Mutating a nanobody against a RelE/ParE family toxin from Priestia

A tyrosine on one of the target's helices was the landmark of this site, offering both an aromatic face and a hydrogen-bonding hydroxyl. The target was a RelE/ParE family toxin from a Priestia type II toxin-antitoxin system, and the binder was a 112-residue nanobody. Every structure and binding effect here came from computation, with no experiment behind it.

Target sequence: MLEILYYADSRGCQPVLDWVKEMKKYEPAVWRKFYQLQIMLMENGQLIQQGKIKRDDIKKLKGTDDIWQLRVKDDRVLCFYYANEAIVFTNHFRKKQNSTPQSEIDRAENRKEEYEAKKSLNPTQSNS

Starting nanobody: EVQLVESGGGLVQAGGSLRLSCVASGIDFSLITMAWYRQPPGNERDWVATIRLRSTNYADSVKGRFTVSRDNAKNTLYLQMNSLEPEDTATYYCWDQLNVIWGQGTLVTVSS

Numbering ran sequentially along each chain rather than by an antibody scheme. Mutated positions were always the nanobody's. Each candidate was built on and compared with the reference, meaning the best design up to that point, initially the starting nanobody.

The first candidate had tyrosine in place of Leu98 and glycine in place of Asn99, and was predicted to bind far worse than the reference. These CDR3 residues had both met target Tyr35, Leu98 by packing and Asn99 by a hydrogen bond. The candidate had no reliable pose, and neither mutation could be singled out.

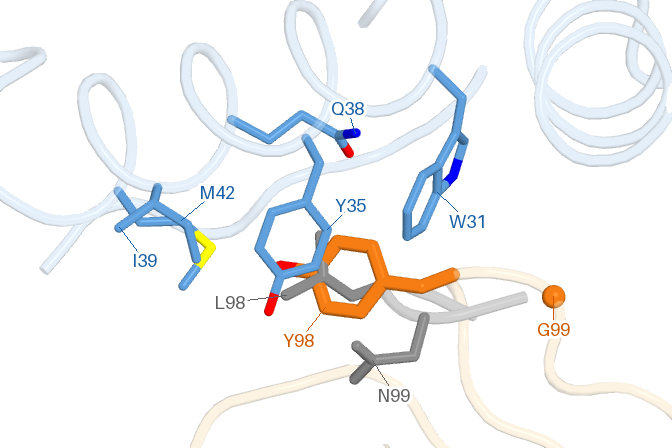
Tyr98 and Gly99 overlaid on the reference pose near target Tyr35 and Gln38, with old side chains gray, new ones orange and target residues blue. Throughout, dashed lines are the polar contacts of just the one model drawn; the text counts only contacts that most of the models share.

The variant with leucine in place of Arg52 and phenylalanine in place of Leu98 was predicted to be a much weaker binder. Arg52, in CDR2, had rested on target Leu5, and Leu98 on target Tyr35 and Gln38. Both replacements were hydrophobic, yet no dependable complex emerged.

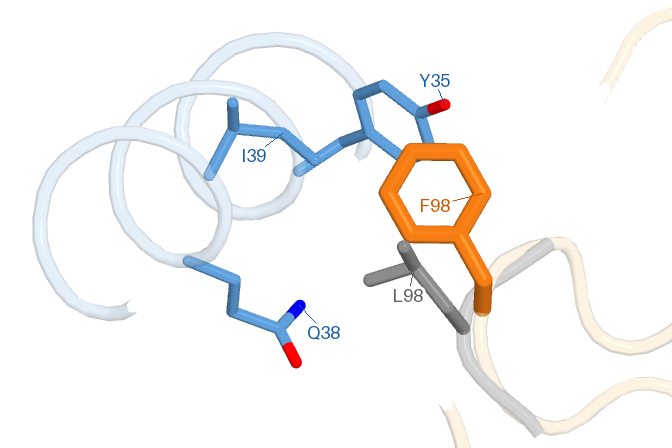
Phe98 overlaid on the reference pose beside target Tyr35, Gln38 and Ile39.

With glutamine in place of Arg54 and lysine in place of Asn57, the modelled interaction was badly undermined. Arg54 had made a salt bridge to target Glu3 and a hydrogen bond to the Glu85 backbone, while Asn57 touched target Ser126. Glutamine could not supply that charge, which may partly explain why the pose became uncertain.

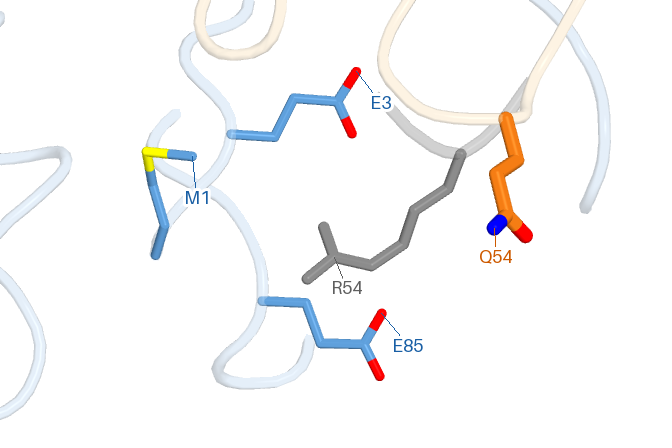
Gln54 overlaid on the reference pose near target Met1, Glu3 and Glu85.

The complex bearing tyrosine in place of Leu53 and tryptophan in place of Val100 was expected to be far looser. Leu53 had lain against target Glu3, and Val100 against target Lys21 and Lys24. Either large ring might have crowded its neighbors, but there was no trustworthy pose to check.

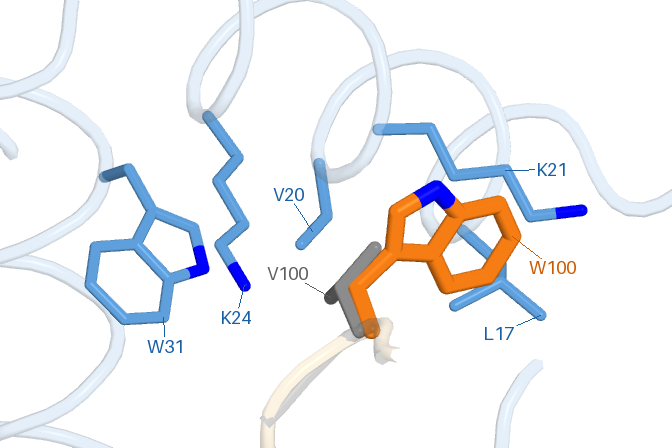
Trp100 overlaid on the reference pose among target Val20, Lys21, Lys24 and Trp31.

According to the model, tyrosine in place of Arg52 sharply decreased binding. This mutation alone left the nanobody without a settled pose, suggesting that an aromatic ring was a poor substitute for the flexible, charged arginine beside target Leu5.

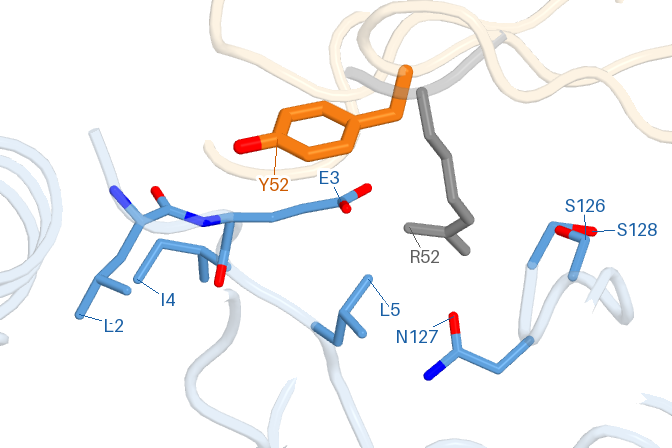
Tyr52 overlaid on the reference pose near target Leu5, Ser126 and Asn127.

For valine in place of Leu98 and glycine in place of Val100, the computed verdict was greatly weakened binding. Both removed hydrophobic surface, the first at target Tyr35 and Gln38, the second at Lys21 and Lys24. Glycine may also have loosened CDR3, and no clear binding mode remained.

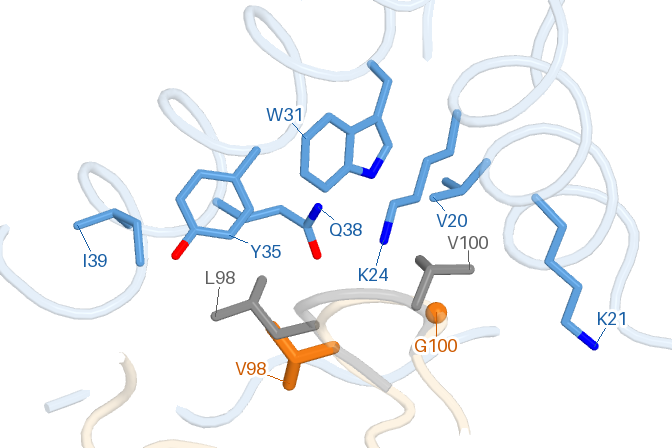
Val98 and Gly100 overlaid on the reference pose near target Lys21, Lys24, Tyr35 and Gln38.

Relative to the reference, the candidate with aspartate in place of Asn99 was predicted to bind worse. Aspartate kept the hydrogen bond to target Tyr35 and the backbone hydrogen bond to Lys24, and added packing on Tyr35. However, neighboring Val100 stopped packing on target Lys24, and the new charge found no salt bridge to offset its likely cost in shedding water.

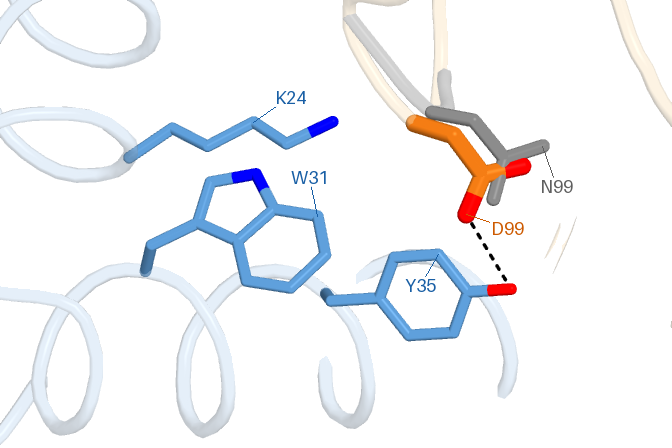
Asp99 with target Lys24, Trp31 and Tyr35.

The variant with lysine in place of Arg52 and valine in place of Leu53 was a far weaker binder in the prediction. The original pair had packed on target Leu5 and Glu3, respectively. These conservative swaps preserved charge but gave no credible pose, and the contacts did not explain why.

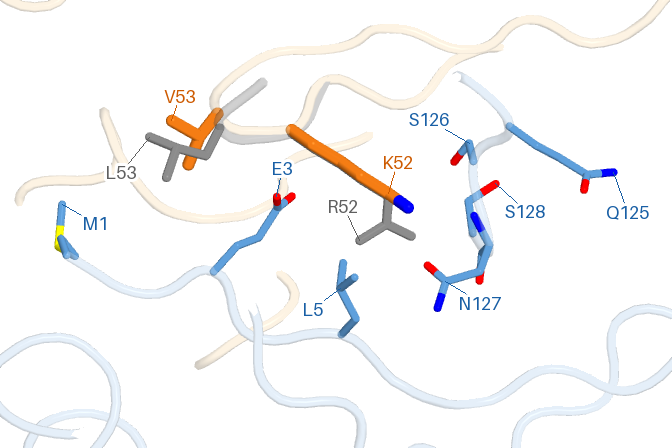
Lys52 and Val53 overlaid on the reference pose near target Glu3, Leu5 and Ser126.

With glutamate in place of Ser55 and arginine in place of Asn57, the computed interaction was severely undermined. Ser55 had no lasting target contact, while Asn57 had touched Ser126 in the target's C-terminal tail. The model could not place this candidate with confidence.

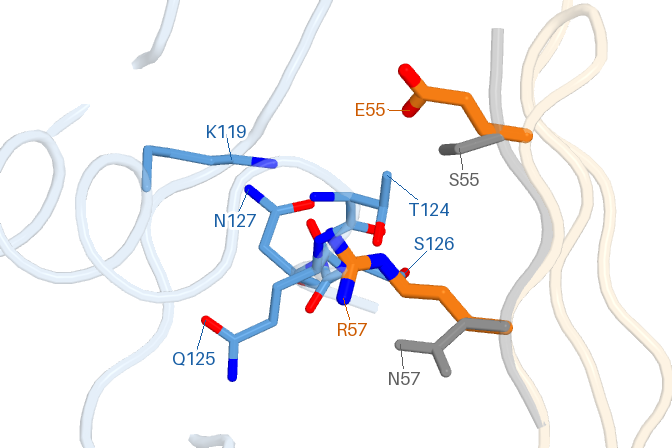
Glu55 and Arg57 overlaid on the reference pose near target Lys119, Gln125 and Ser126.

The complex bearing glutamate in place of Ser55 and leucine in place of Asn57 was predicted to be tighter. Glu55 hydrogen-bonded to target Ser126, and Leu57 packed on Ser128. Only position 57 differed from the previous candidate, so leucine evidently suited the tail better than arginine, although its contribution could not be separated from the glutamate's. This became the reference.

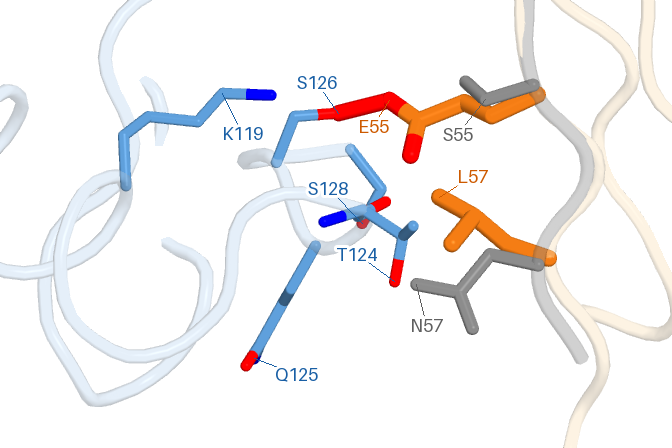
Glu55 and Leu57 with target Lys119, Ser126 and Ser128.

According to the model, valine in place of Leu53 together with serine in place of Ile101 increased binding. Val53 preserved the packing and backbone hydrogen bond at target Glu3. Ile101 had only grazed target Lys24, whereas the small, polar serine hydrogen-bonded to it. The nanobody's Glu55 also reached the target Ser126 backbone, and its Trp95 packed on target Leu17. Both mutations were carried forward, and valine's acceptance here cast suspicion on Lys52 in the earlier pairing.

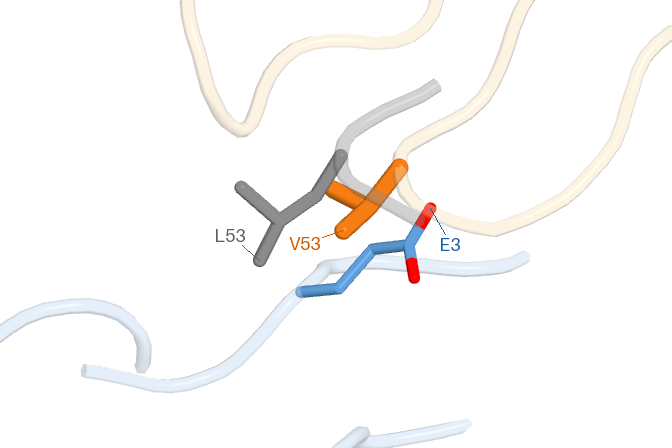
Val53 beside target Glu3.

For glutamine in place of Leu98, the predicted result was much weaker binding, with no reliable pose. Glutamine is close to leucine in size but polar, so the packing on target Tyr35 and Gln38 seemed to need a nonpolar side chain. The earlier aromatic and valine candidates hinted that shape mattered too, though each had a second mutation.

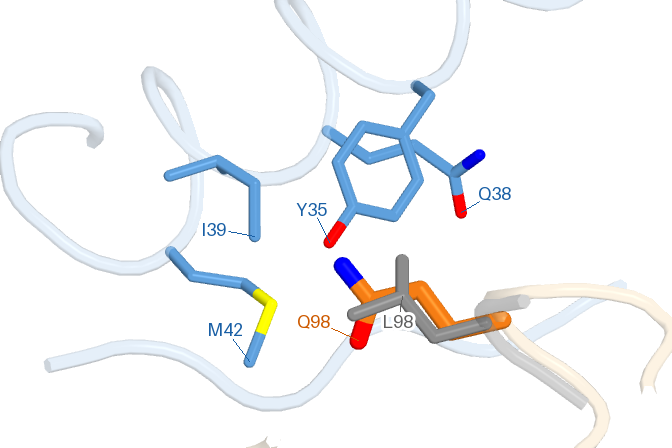
Gln98 overlaid on the reference pose near target Tyr35, Gln38 and Met42.

The candidate with aspartate in place of Gln97 and asparagine in place of Ser101 was expected to bind far worse. Gln97 had packed on target Tyr6 and Leu17, and Ser101 had hydrogen-bonded to target Lys24. A short, charged side chain plausibly suited that largely nonpolar Tyr6 and Leu17 surface poorly, but the pose was too uncertain to tell.

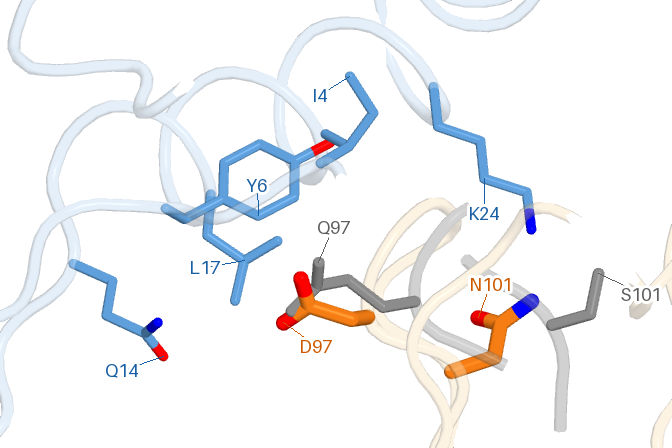
Asp97 and Asn101 with target Tyr6, Leu17 and Lys24.

The variant with isoleucine in place of Val53 and aspartate in place of Glu55 was a weaker binder in the model. Ile53 kept valine's contacts with target Glu3. The shorter Asp55 lost the hydrogen bonds to target Ser126 and sat near the like charge of Glu3. The nanobody's Arg52 also approached positive target Lys119, and Leu57 left target Ser128. These changes apparently outweighed a hydrogen bond gained between Arg54 and the target Glu85 backbone.

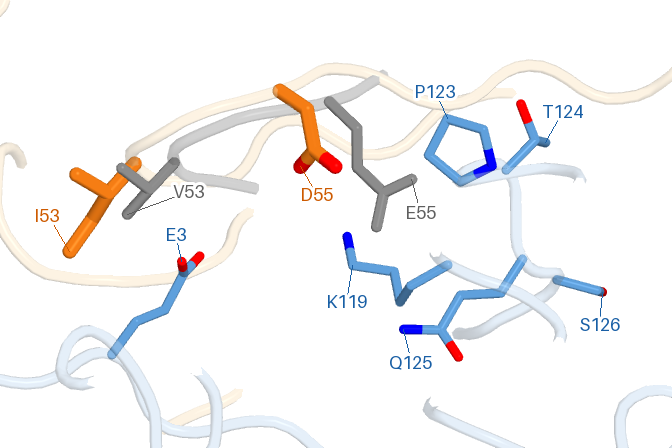
Ile53 and Asp55 with target Glu3, Lys119 and Ser126.

With tryptophan in place of Arg52, the predicted interaction was undermined. Tryptophan still packed on target Leu5 but lacked the hydrogen bonds that arginine made in this reference to target Ser126 and the Asn127 backbone, a plausible cause. Since this larger ring held a pose, bulk alone seemed unlikely to explain the earlier tyrosine result.

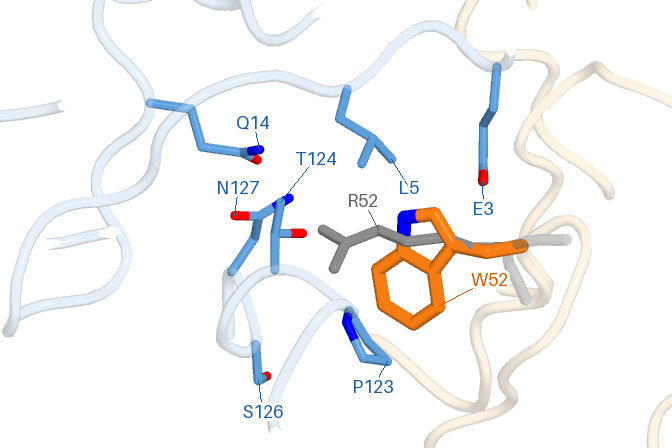
Trp52 with target Leu5, Ser126 and Asn127.

The complex bearing phenylalanine in place of Val53 and aspartate in place of Trp95 was computed to be much looser, and had no dependable pose. Val53 had sat against target Glu3, and Trp95 against target Leu17. Either crowding at the first spot or swapping a broad ring for a charge at the second could have been responsible.

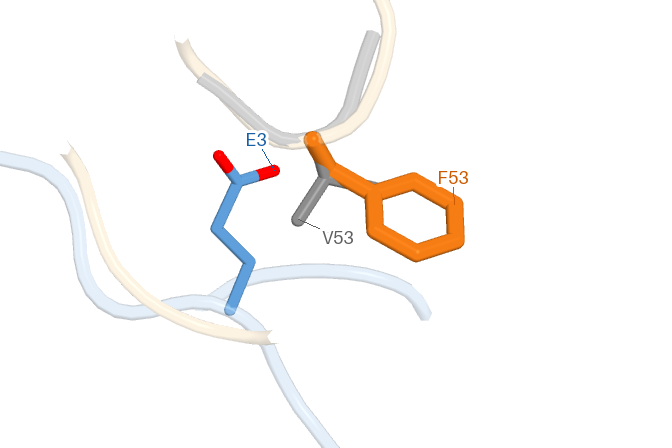
Phe53 overlaid on the reference pose beside target Glu3.

According to the model, leucine in place of Asp28 increased binding. This CDR1 aspartate had made no consistent target contact, whereas leucine packed on target Ile39 and Met42, and the nanobody's Leu98 also reached Met42. Covering that hydrophobic patch apparently outweighed losing the Trp95 contact with target Leu17 and the Glu55 bond to the target Ser126 backbone. This became the reference.

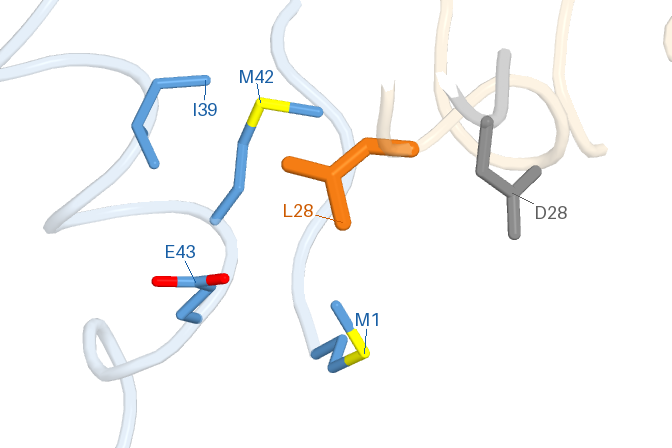
Leu28 with target Met1, Ile39, Met42 and Glu43.

For phenylalanine in place of Leu31 and tryptophan in place of Glu55, the computed verdict was weakened binding. Leu31 had touched target Met1 and Met42, but phenylalanine kept only Met1. Trp55 found no steady partner, giving up glutamate's salt bridge to target Lys119 and hydrogen bond to Ser126. The nanobody's Arg52 took over the salt bridge to target Glu3 from Arg54, which also lost its packing on target Glu85. New packing by Ile27 on target Ile39 seemingly did not compensate.

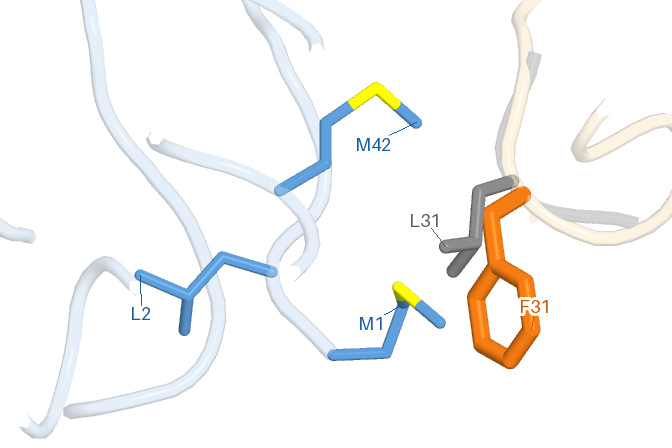
Phe31 with target Met1, Leu2 and Met42.

The best design overall therefore carried Leu28, Val53, Glu55, Leu57 and Ser101. It was predicted to bind far better than the starting nanobody, with a confidently modelled interface.

Final nanobody: EVQLVESGGGLVQAGGSLRLSCVASGILFSLITMAWYRQPPGNERDWVATIRVRETLYADSVKGRFTVSRDNAKNTLYLQMNSLEPEDTATYYCWDQLNVSWGQGTLVTVSS

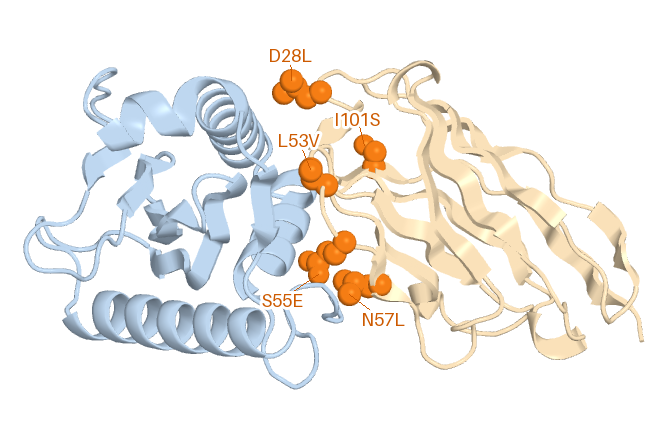
The whole final complex, with the target pale blue, the nanobody pale orange and side chains that differ from the start as orange spheres.

On the target's helices, the predictions favored leucines at nanobody positions 28, 31 and 98, covering target Met1, Tyr35, Gln38, Ile39 and Met42. Single mutations supported Leu28, Leu98 and the neutral Asn99 that hydrogen-bonded to target Tyr35. Trp95 and Val100 supplied packing on target Lys21, Gln97 covered target Tyr6 and Leu17, and a small hydroxyl at 101 suited target Lys24.

In CDR2, the predictions favored arginine at 52 over target Leu5, a compact aliphatic residue at 53 against target Glu3, and arginine at 54 pairing with target Glu3 and Glu85. Position 55 did best with a glutamate long enough to reach target Lys119 and Ser126, and 57 with a leucine lying along the target's tail.

The clearest things to avoid in these models were aromatics at 52, glutamine at 98, aspartate at 99 and arginine at 57. Aromatics at 53 or 98, and large size changes at 95 or 100, also looked unfavorable, but were only seen alongside other mutations.